Nanobody mutations against an IS66 Orf2-like protein

The binder covers a patch of the IS66 Orf2-like protein where the end of a helix and the loop after it lie beside an exposed strand. The patch mixes hydrophobic side chains with acidic ones, and the strand offers backbone groups for hydrogen bonding. The binder is a 126-residue nanobody. All structures here are computer models, and every effect on binding is predicted from those models rather than measured.

Target sequence: MLYDLLQTKHIYIVCGKTDLRKGIDGLASLIQQEYQLELYEDAVFLFCGNRQDRFKLLYWDGDGFLLCYKRIENGKLKWPRTKDEVRTLTNQQVRWLLEGLSIDQPRAILPGKKGVF

Starting nanobody: QVQLVESGGGSVQAGGSLRLSCAASGNTSSILAMGWFRQAPGKEREGVAALRTDSGKTYYADSVKGRFTVSLDNAKNTVYLQMNSLKPEDTALYYCAASPSIYRDKILAPDRYDYWGQGTQVTVSA

Predicted complex (target, then binder):
Amino acid sequence: MLYDLLQTKHIYIVCGKTDLRKGIDGLASLIQQEYQLELYEDAVFLFCGNRQDRFKLLYWDGDGFLLCYKRIENGKLKWPRTKDEVRTLTNQQVRWLLEGLSIDQPRAILPGKKGVF
Amino acid sequence: QVQLVESGGGSVQAGGSLRLSCAASGNTSSILAMGWFRQAPGKEREGVAALRTDSGKTYYADSVKGRFTVSLDNAKNTVYLQMNSLKPEDTALYYCAASPSIYRDKILAPDRYDYWGQGTQVTVSA
Repeated sequence: MLYDLLQTKHIYIVCGKTDLRKGIDGLASLIQQEYQLELYEDAVFLFCGNRQDRFKLLYWDGDGFLLCYKRIENGKLKWPRTKDEVRTLTNQQVRWLLEGLSIDQPRAILPGKKGVF
Repeated sequence: QVQLVESGGGSVQAGGSLRLSCAASGNTSSILAMGWFRQAPGKEREGVAALRTDSGKTYYADSVKGRFTVSLDNAKNTVYLQMNSLKPEDTALYYCAASPSIYRDKILAPDRYDYWGQGTQVTVSA
């Protein structure tokens, strides 16, 4: 369900610690004013606070903002902690993140290359 | 996952013009910033011009404002640097760079960029 939503969107991760007490207006203001990113174009923004067992997702669906707050009950995320960075994620990096893995996987086998016999 | 290939370098007399190109391939949809950097012999790499791929906003070093123009052709995944009114001090190895990230601070800082081309030489003779 969540993976299906994210597969068709431009996915941004707000690295570092975000104050998750912020609501829709606070998080939208952070994205627009501090990073000058467009909120209204099939974009999903992911935020994590000090605790790595939870995150927020902000998404504009055409006539409103959707704010999702997920708490992971058995595990922790490996959220990138570089300050003042917003970064795009591929669908594979989103899967790694949500499975508790780093979004940087240097040993991953890359798709699209196949051997010739 | 992004490869950058520069072209368009060469030798020109002062007052002349050159147009650099940088073709991007691979996962280019993840790129939020692209830019041009240069390194003269004995000096540190410095930012020349950059743009945000999401907004098209452009940024220039003070030393090149009014003379250089950076632009993006989304259809070709190619960024250009039009260099006019060239001076001998513009002589350097020019690099294309790209980043999947944006930061609140300066877009012209080299450490903000993950992907780099091999460089193309620009030489401006007096």

Numbering is sequential along each chain and follows no antibody scheme. At the start, the binder's CDR3 residues P100, I102 and R104 form backbone hydrogen bonds with target T88, V86 and D84, respectively. CDR1 sits near target Y12 and T88, while CDR2 faces target Y35, Q36 and L37. Each trial modifies the working design, meaning the best design so far.

Trial 1. With D to N at position 54 in CDR2, the binder is predicted to bind the target much more tightly. The aspartate only rested against target L37. The asparagine keeps that contact, touches target E38, and hydrogen bonds to both the E38 backbone and target Y12. Binder L32 gains target L37 and V86, and binder R52 gains L37, although hydrogen bonds from R52 to target Q36 and from binder Y103 to target E85 disappear. The amide probably helps by removing a negative charge near E38 while adding a hydrogen bond donor. N54 enters the working design.

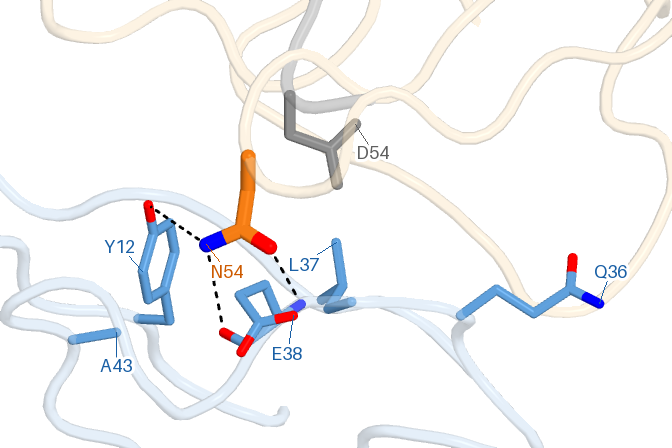
D to N at position 54 near target Y12, L37 and E38, with the old side chain gray, the new one orange and the target's residues blue. These views use one predicted model apiece and draw its polar contacts as dashes; the text follows the consensus of the predictions, so the two can differ.

Trial 2. S to Q at position 30 in CDR1, with N to I at position 54, presumably makes the binder far inferior to the working design. Binder Q30 keeps the serine's backbone hydrogen bond to target T88, adds a side-chain bond to it, and reaches target T90. Binder I54 loses the asparagine's bonds and only grazes target Y12 and Y40, while binder L32 and R52 come away from target L37. Losing the polar fit at 54 is the likelier cause, but the mutations are not separated. Neither is kept.

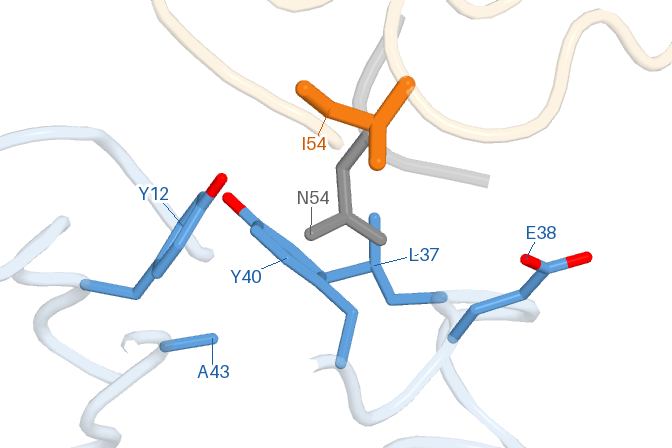
N to I at position 54, with target Y12, L37, E38 and Y40.

Trial 3. I'd call Y to K at position 103 in CDR3 a heavy loser for predicted binding. The tyrosine lay against target E85. The lysine touches both D84 and E85 but forms no salt bridge with either, and binder I102 loses its side-chain contact with target V86. A positive charge evidently earns little just by being near these acids, though the contacts hardly explain so large a drop. Y103 stays.

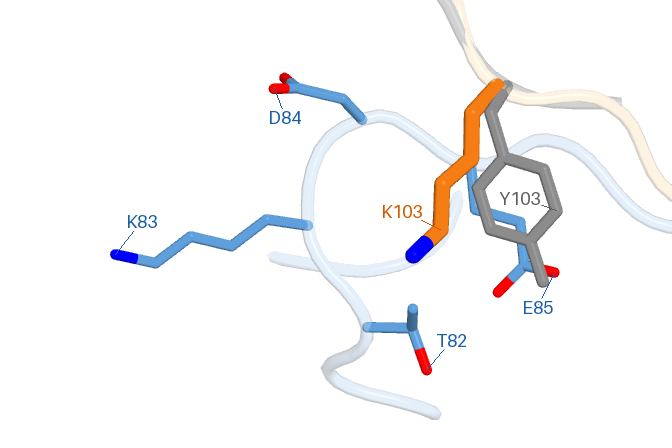
Y to K at position 103, beside target D84 and E85.

Trial 4. Checked in silico, R to Y at position 52 in CDR2 looks like a wash. The arginine hydrogen bonded to the backbone of target Y35 and touched L37. The tyrosine gives up that bond and lies against target Q36 and L37. Binder Y103 gains target T82 and a hydrogen bond to E85, while binder L32 loses L37. The gains and losses seem to cancel, and the working design keeps R52.

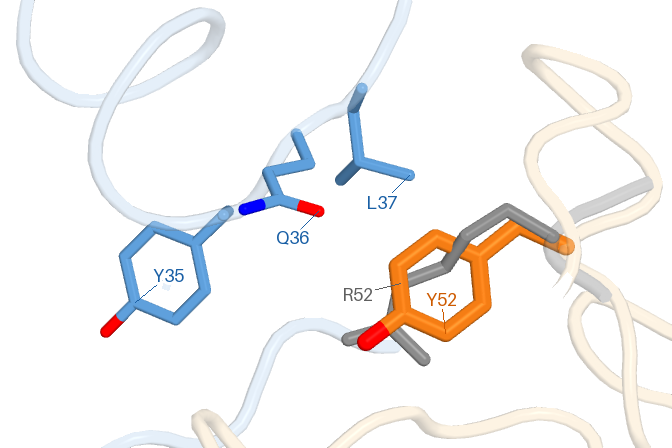
R to Y at position 52, with target Y35, Q36 and L37.

Trial 5. Against the working design, S to G at position 101 in CDR3 likely loses on binding by a wide margin. The serine sat against target E85 and hydrogen bonded to it. The glycine variant yields no reliable model of the complex, so its contacts cannot be read. Glycine removes the hydroxyl and may also loosen the segment that pairs with the target strand. S101 stays.

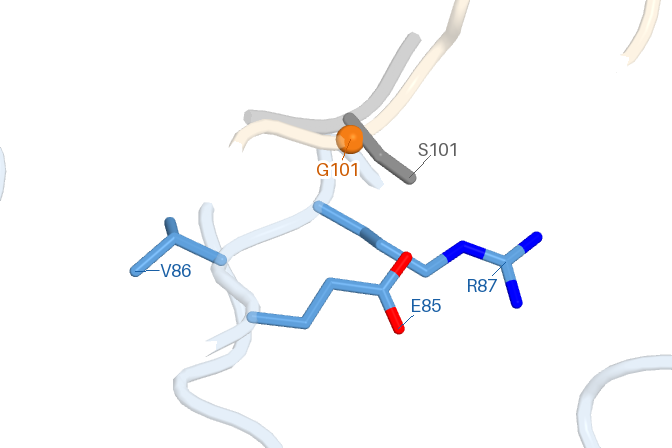
S to G at position 101, near target E85, V86 and R87.

Trial 6. Within the binder, S to K at position 101 sharply decreases predicted affinity for the target. The lysine touches target E85 and R87 but lacks the serine's hydrogen bond, and its charge may be unwelcome beside R87. Binder L32 trades target L37 for R87, and binder Y103 regains its bond to E85. Together with the glycine result, this suggests a need for a small hydrogen-bonding side chain. The mutation is dropped.

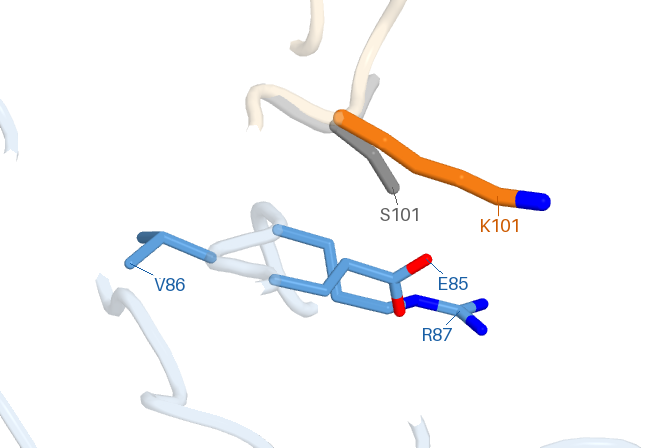
S to K at position 101, with target E85 and R87.

Trial 7. With S to R at position 55 in CDR2, the modelled binder holds the target more loosely. Both side chains touch target L37 and E38, but only the serine hydrogen bonds to the backbone of target Q36. Binder N54 also loses its bond to target Y12, and binder Y59 leaves Q36. The arginine forms no salt bridge with E38 to compensate, and seems too long to do the hydroxyl's job. S55 stays.

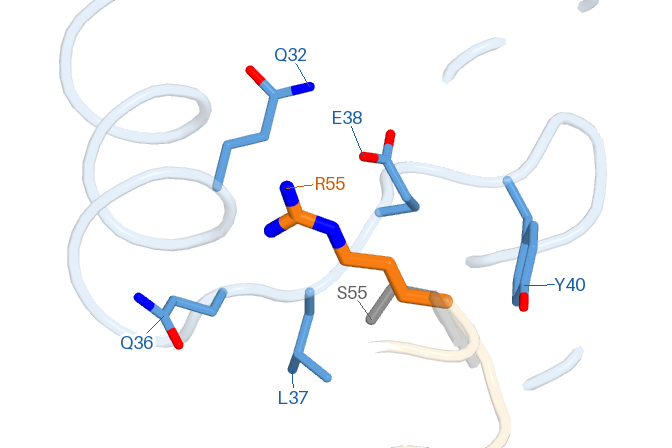
S to R at position 55, with target Q36, L37 and E38.

Trial 8. S to L at position 30 and L to Q at position 32, both in CDR1, presumably leave the binder far weaker than the working design. Binder S30 bonded through its backbone to target T88, and binder L32 nestled among target Y12, L37, V86 and T88. No dependable bound arrangement emerges for the variant. A polar amide would plausibly suit that largely hydrophobic site poorly, but the blame cannot be assigned to one mutation. Both are dropped.

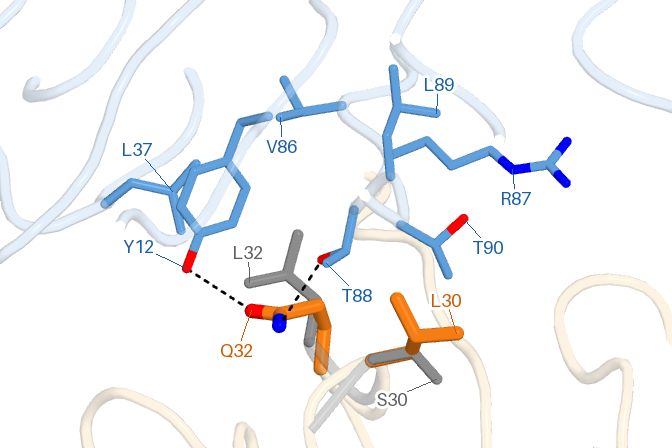
L to Q at position 32 and S to L at position 30, with target Y12, L37, V86 and T88.

Trial 9. I'd call S to F at position 30, with L to P at position 32, a loser for computed binding. Binder F30 preserves the backbone bond to target T88 and adds side-chain contact there. Binder P32 touches only T88, giving up the leucine's contacts with target Y12, L37 and V86. Binder R52 also loses L37, and binder I102 loses side-chain contact with V86. Proline probably cannot fill the space that leucine did, although its effect is not isolated. The working design is unchanged.

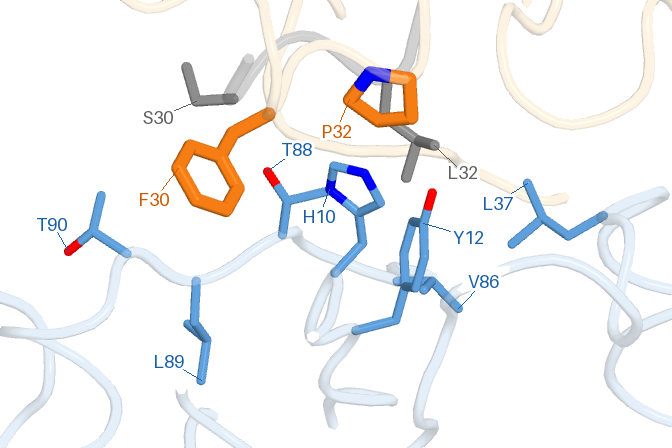
L to P at position 32 and S to F at position 30, with target Y12, L37, V86 and T88.

Trial 10. Checked in silico, S to Y at position 101 looks like a major downgrade. The serine's bond to target E85 has no visible replacement, because the variant cannot be placed on the target with confidence. Tyrosine also has a hydroxyl, but carries it at the far end of a bulky ring. As with glycine and lysine, the result suggests that both size and donor placement matter. S101 stays.

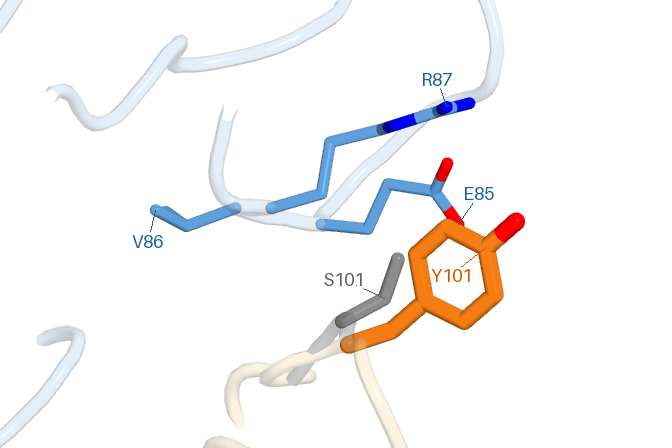
S to Y at position 101, near target E85, V86 and R87.

Trial 11. Against the working design, S to K at position 55 likely loses on binding. Like arginine, lysine keeps contact with target L37 and E38 but forfeits the bond to the target's Q36 backbone. This time the other contacts hold, which points to that bond as the shared cost. S55 stays.

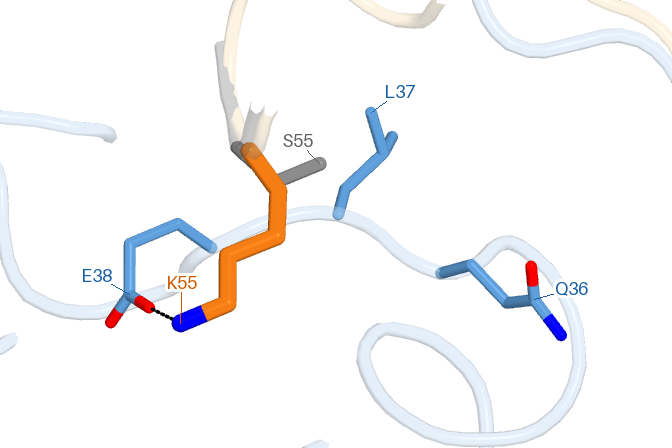
S to K at position 55, with target Q36, L37 and E38.

Trial 12. The change from I to H at position 102 in CDR3 greatly decreases predicted affinity. The isoleucine lay against target Y35, L37 and V86. Histidine keeps Y35, L37 and the backbone pairing with V86, and adds a hydrogen bond to the Y35 backbone, but loses side-chain contact with V86. Binder L32 leaves target L37, and binder Y59 leaves target Q36. The polar ring seems a poor match for this hydrophobic site despite the extra bond. It is not kept.

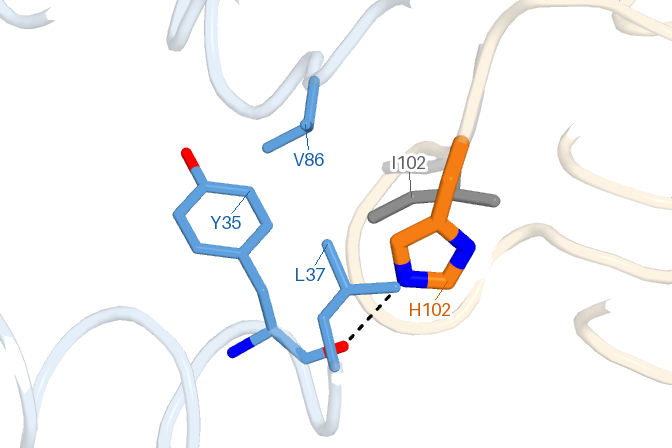
I to H at position 102, with target Y35, L37 and V86.

Trial 13. With S to Y at position 30 and Y to D at position 103, the binder is expected to bind about as before. Binder Y30 keeps the backbone bond to target T88 and spreads over T88, L89 and T90. Binder D103 touches target D84 instead of E85, and binder I102 loses target L37. The added surface at 30 may offset an acid placed among acids, or both mutations may matter little. Neither is carried forward.

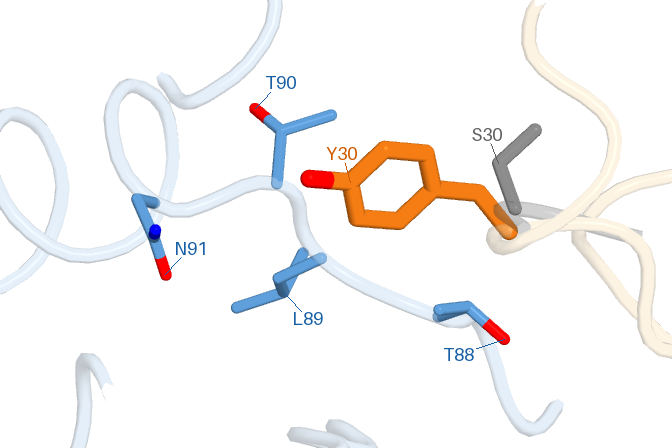
S to Y at position 30, with target T88, L89 and T90.

Trial 14. K to E at position 57 in CDR2, with R to Y at position 104 in CDR3, presumably makes the binder far inferior to the working design. Binder K57 rested on target Q36, which the glutamate scarcely reaches. Binder R104 formed salt bridges with target E34 and D84 and a hydrogen bond to Y35. The tyrosine keeps the backbone pairing with D84, touches target Y35, D84 and V86, and bonds to the Y35 backbone, but cannot form salt bridges. Binder L32 and R52 also lose hydrophobic contacts, with a few gains elsewhere. The missing salt bridges are the leading suspect, though the glutamate may contribute. Both mutations are dropped.

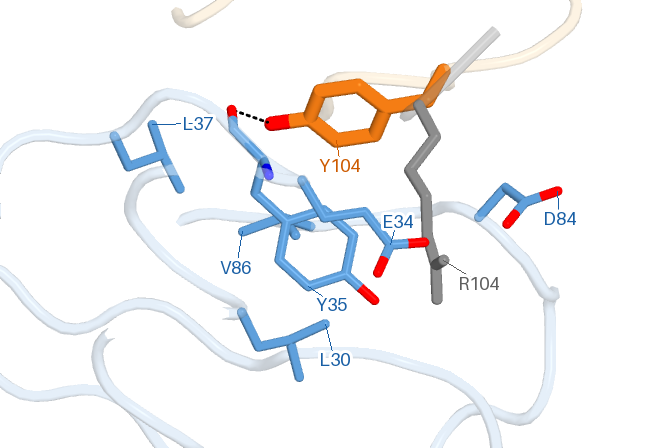
R to Y at position 104, with target E34, Y35, D84 and V86.

Trial 15. I'd call S to T at position 30, with I to V at position 102, a winner for predicted binding. Binder T30 makes the same backbone bond to target T88 as serine did. Binder V102 keeps target L37 and the backbone pairing with V86, but loses side-chain contact with Y35 and V86. Binder L32 leaves T88, and binder N54 loses its bond to target Y12. These contacts do not explain the gain, and neither mutation can be credited alone. Both enter the working design.

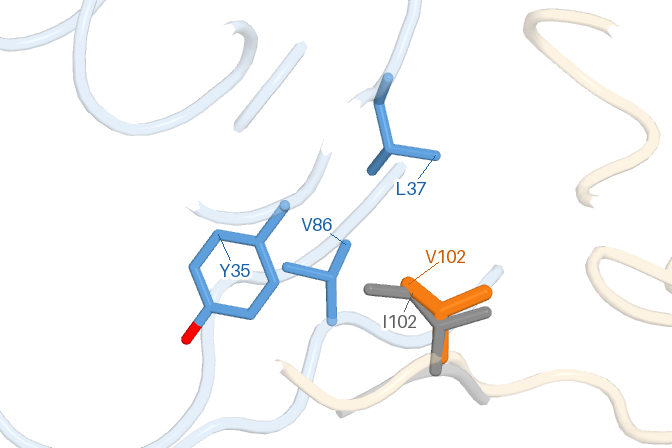
I to V at position 102, with target Y35, L37 and V86.

The best design overall carries T30, N54 and V102. Its interface is modelled with confidence, and it is predicted to bind far better than the starting nanobody.

Final nanobody: QVQLVESGGGSVQAGGSLRLSCAASGNTSTILAMGWFRQAPGKEREGVAALRTNSGKTYYADSVKGRFTVSLDNAKNTVYLQMNSLKPEDTALYYCAASPSVYRDKILAPDRYDYWGQGTQVTVSA

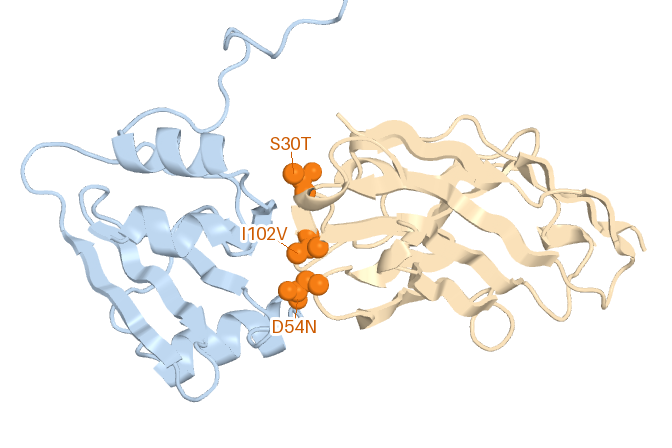
The whole final complex, with the target pale blue, the binder pale orange and the side chains that differ from the start as orange spheres.

The predictions favor a binder whose backbone pairs with target D84, V86 and T88 through positions 104, 102 and 100, with position 30 also bonding to T88. They favor aliphatic side chains around target L37 and V86: leucine at binder position 32, and valine or isoleucine at 102. Compact polar residues suit the other close contacts, with binder N54 bonding to the backbone of target E38, S55 to the backbone of Q36, and S101 to the E85 side chain. Arginine at 104 appears worth keeping for its salt bridges with target E34 and D84, while position 52 accepts arginine or tyrosine.

The predictions disfavor aspartate at binder position 54, histidine at 102, and glycine or tyrosine at 101. On evidence from paired mutations only, they also disfavor isoleucine at 54 and glutamine or proline at 32. Although the patch is acidic, long positive side chains at 55, 101 or 103 all lower predicted binding, so the models favor a well-placed hydrogen bond or salt bridge over positive charge that is merely nearby.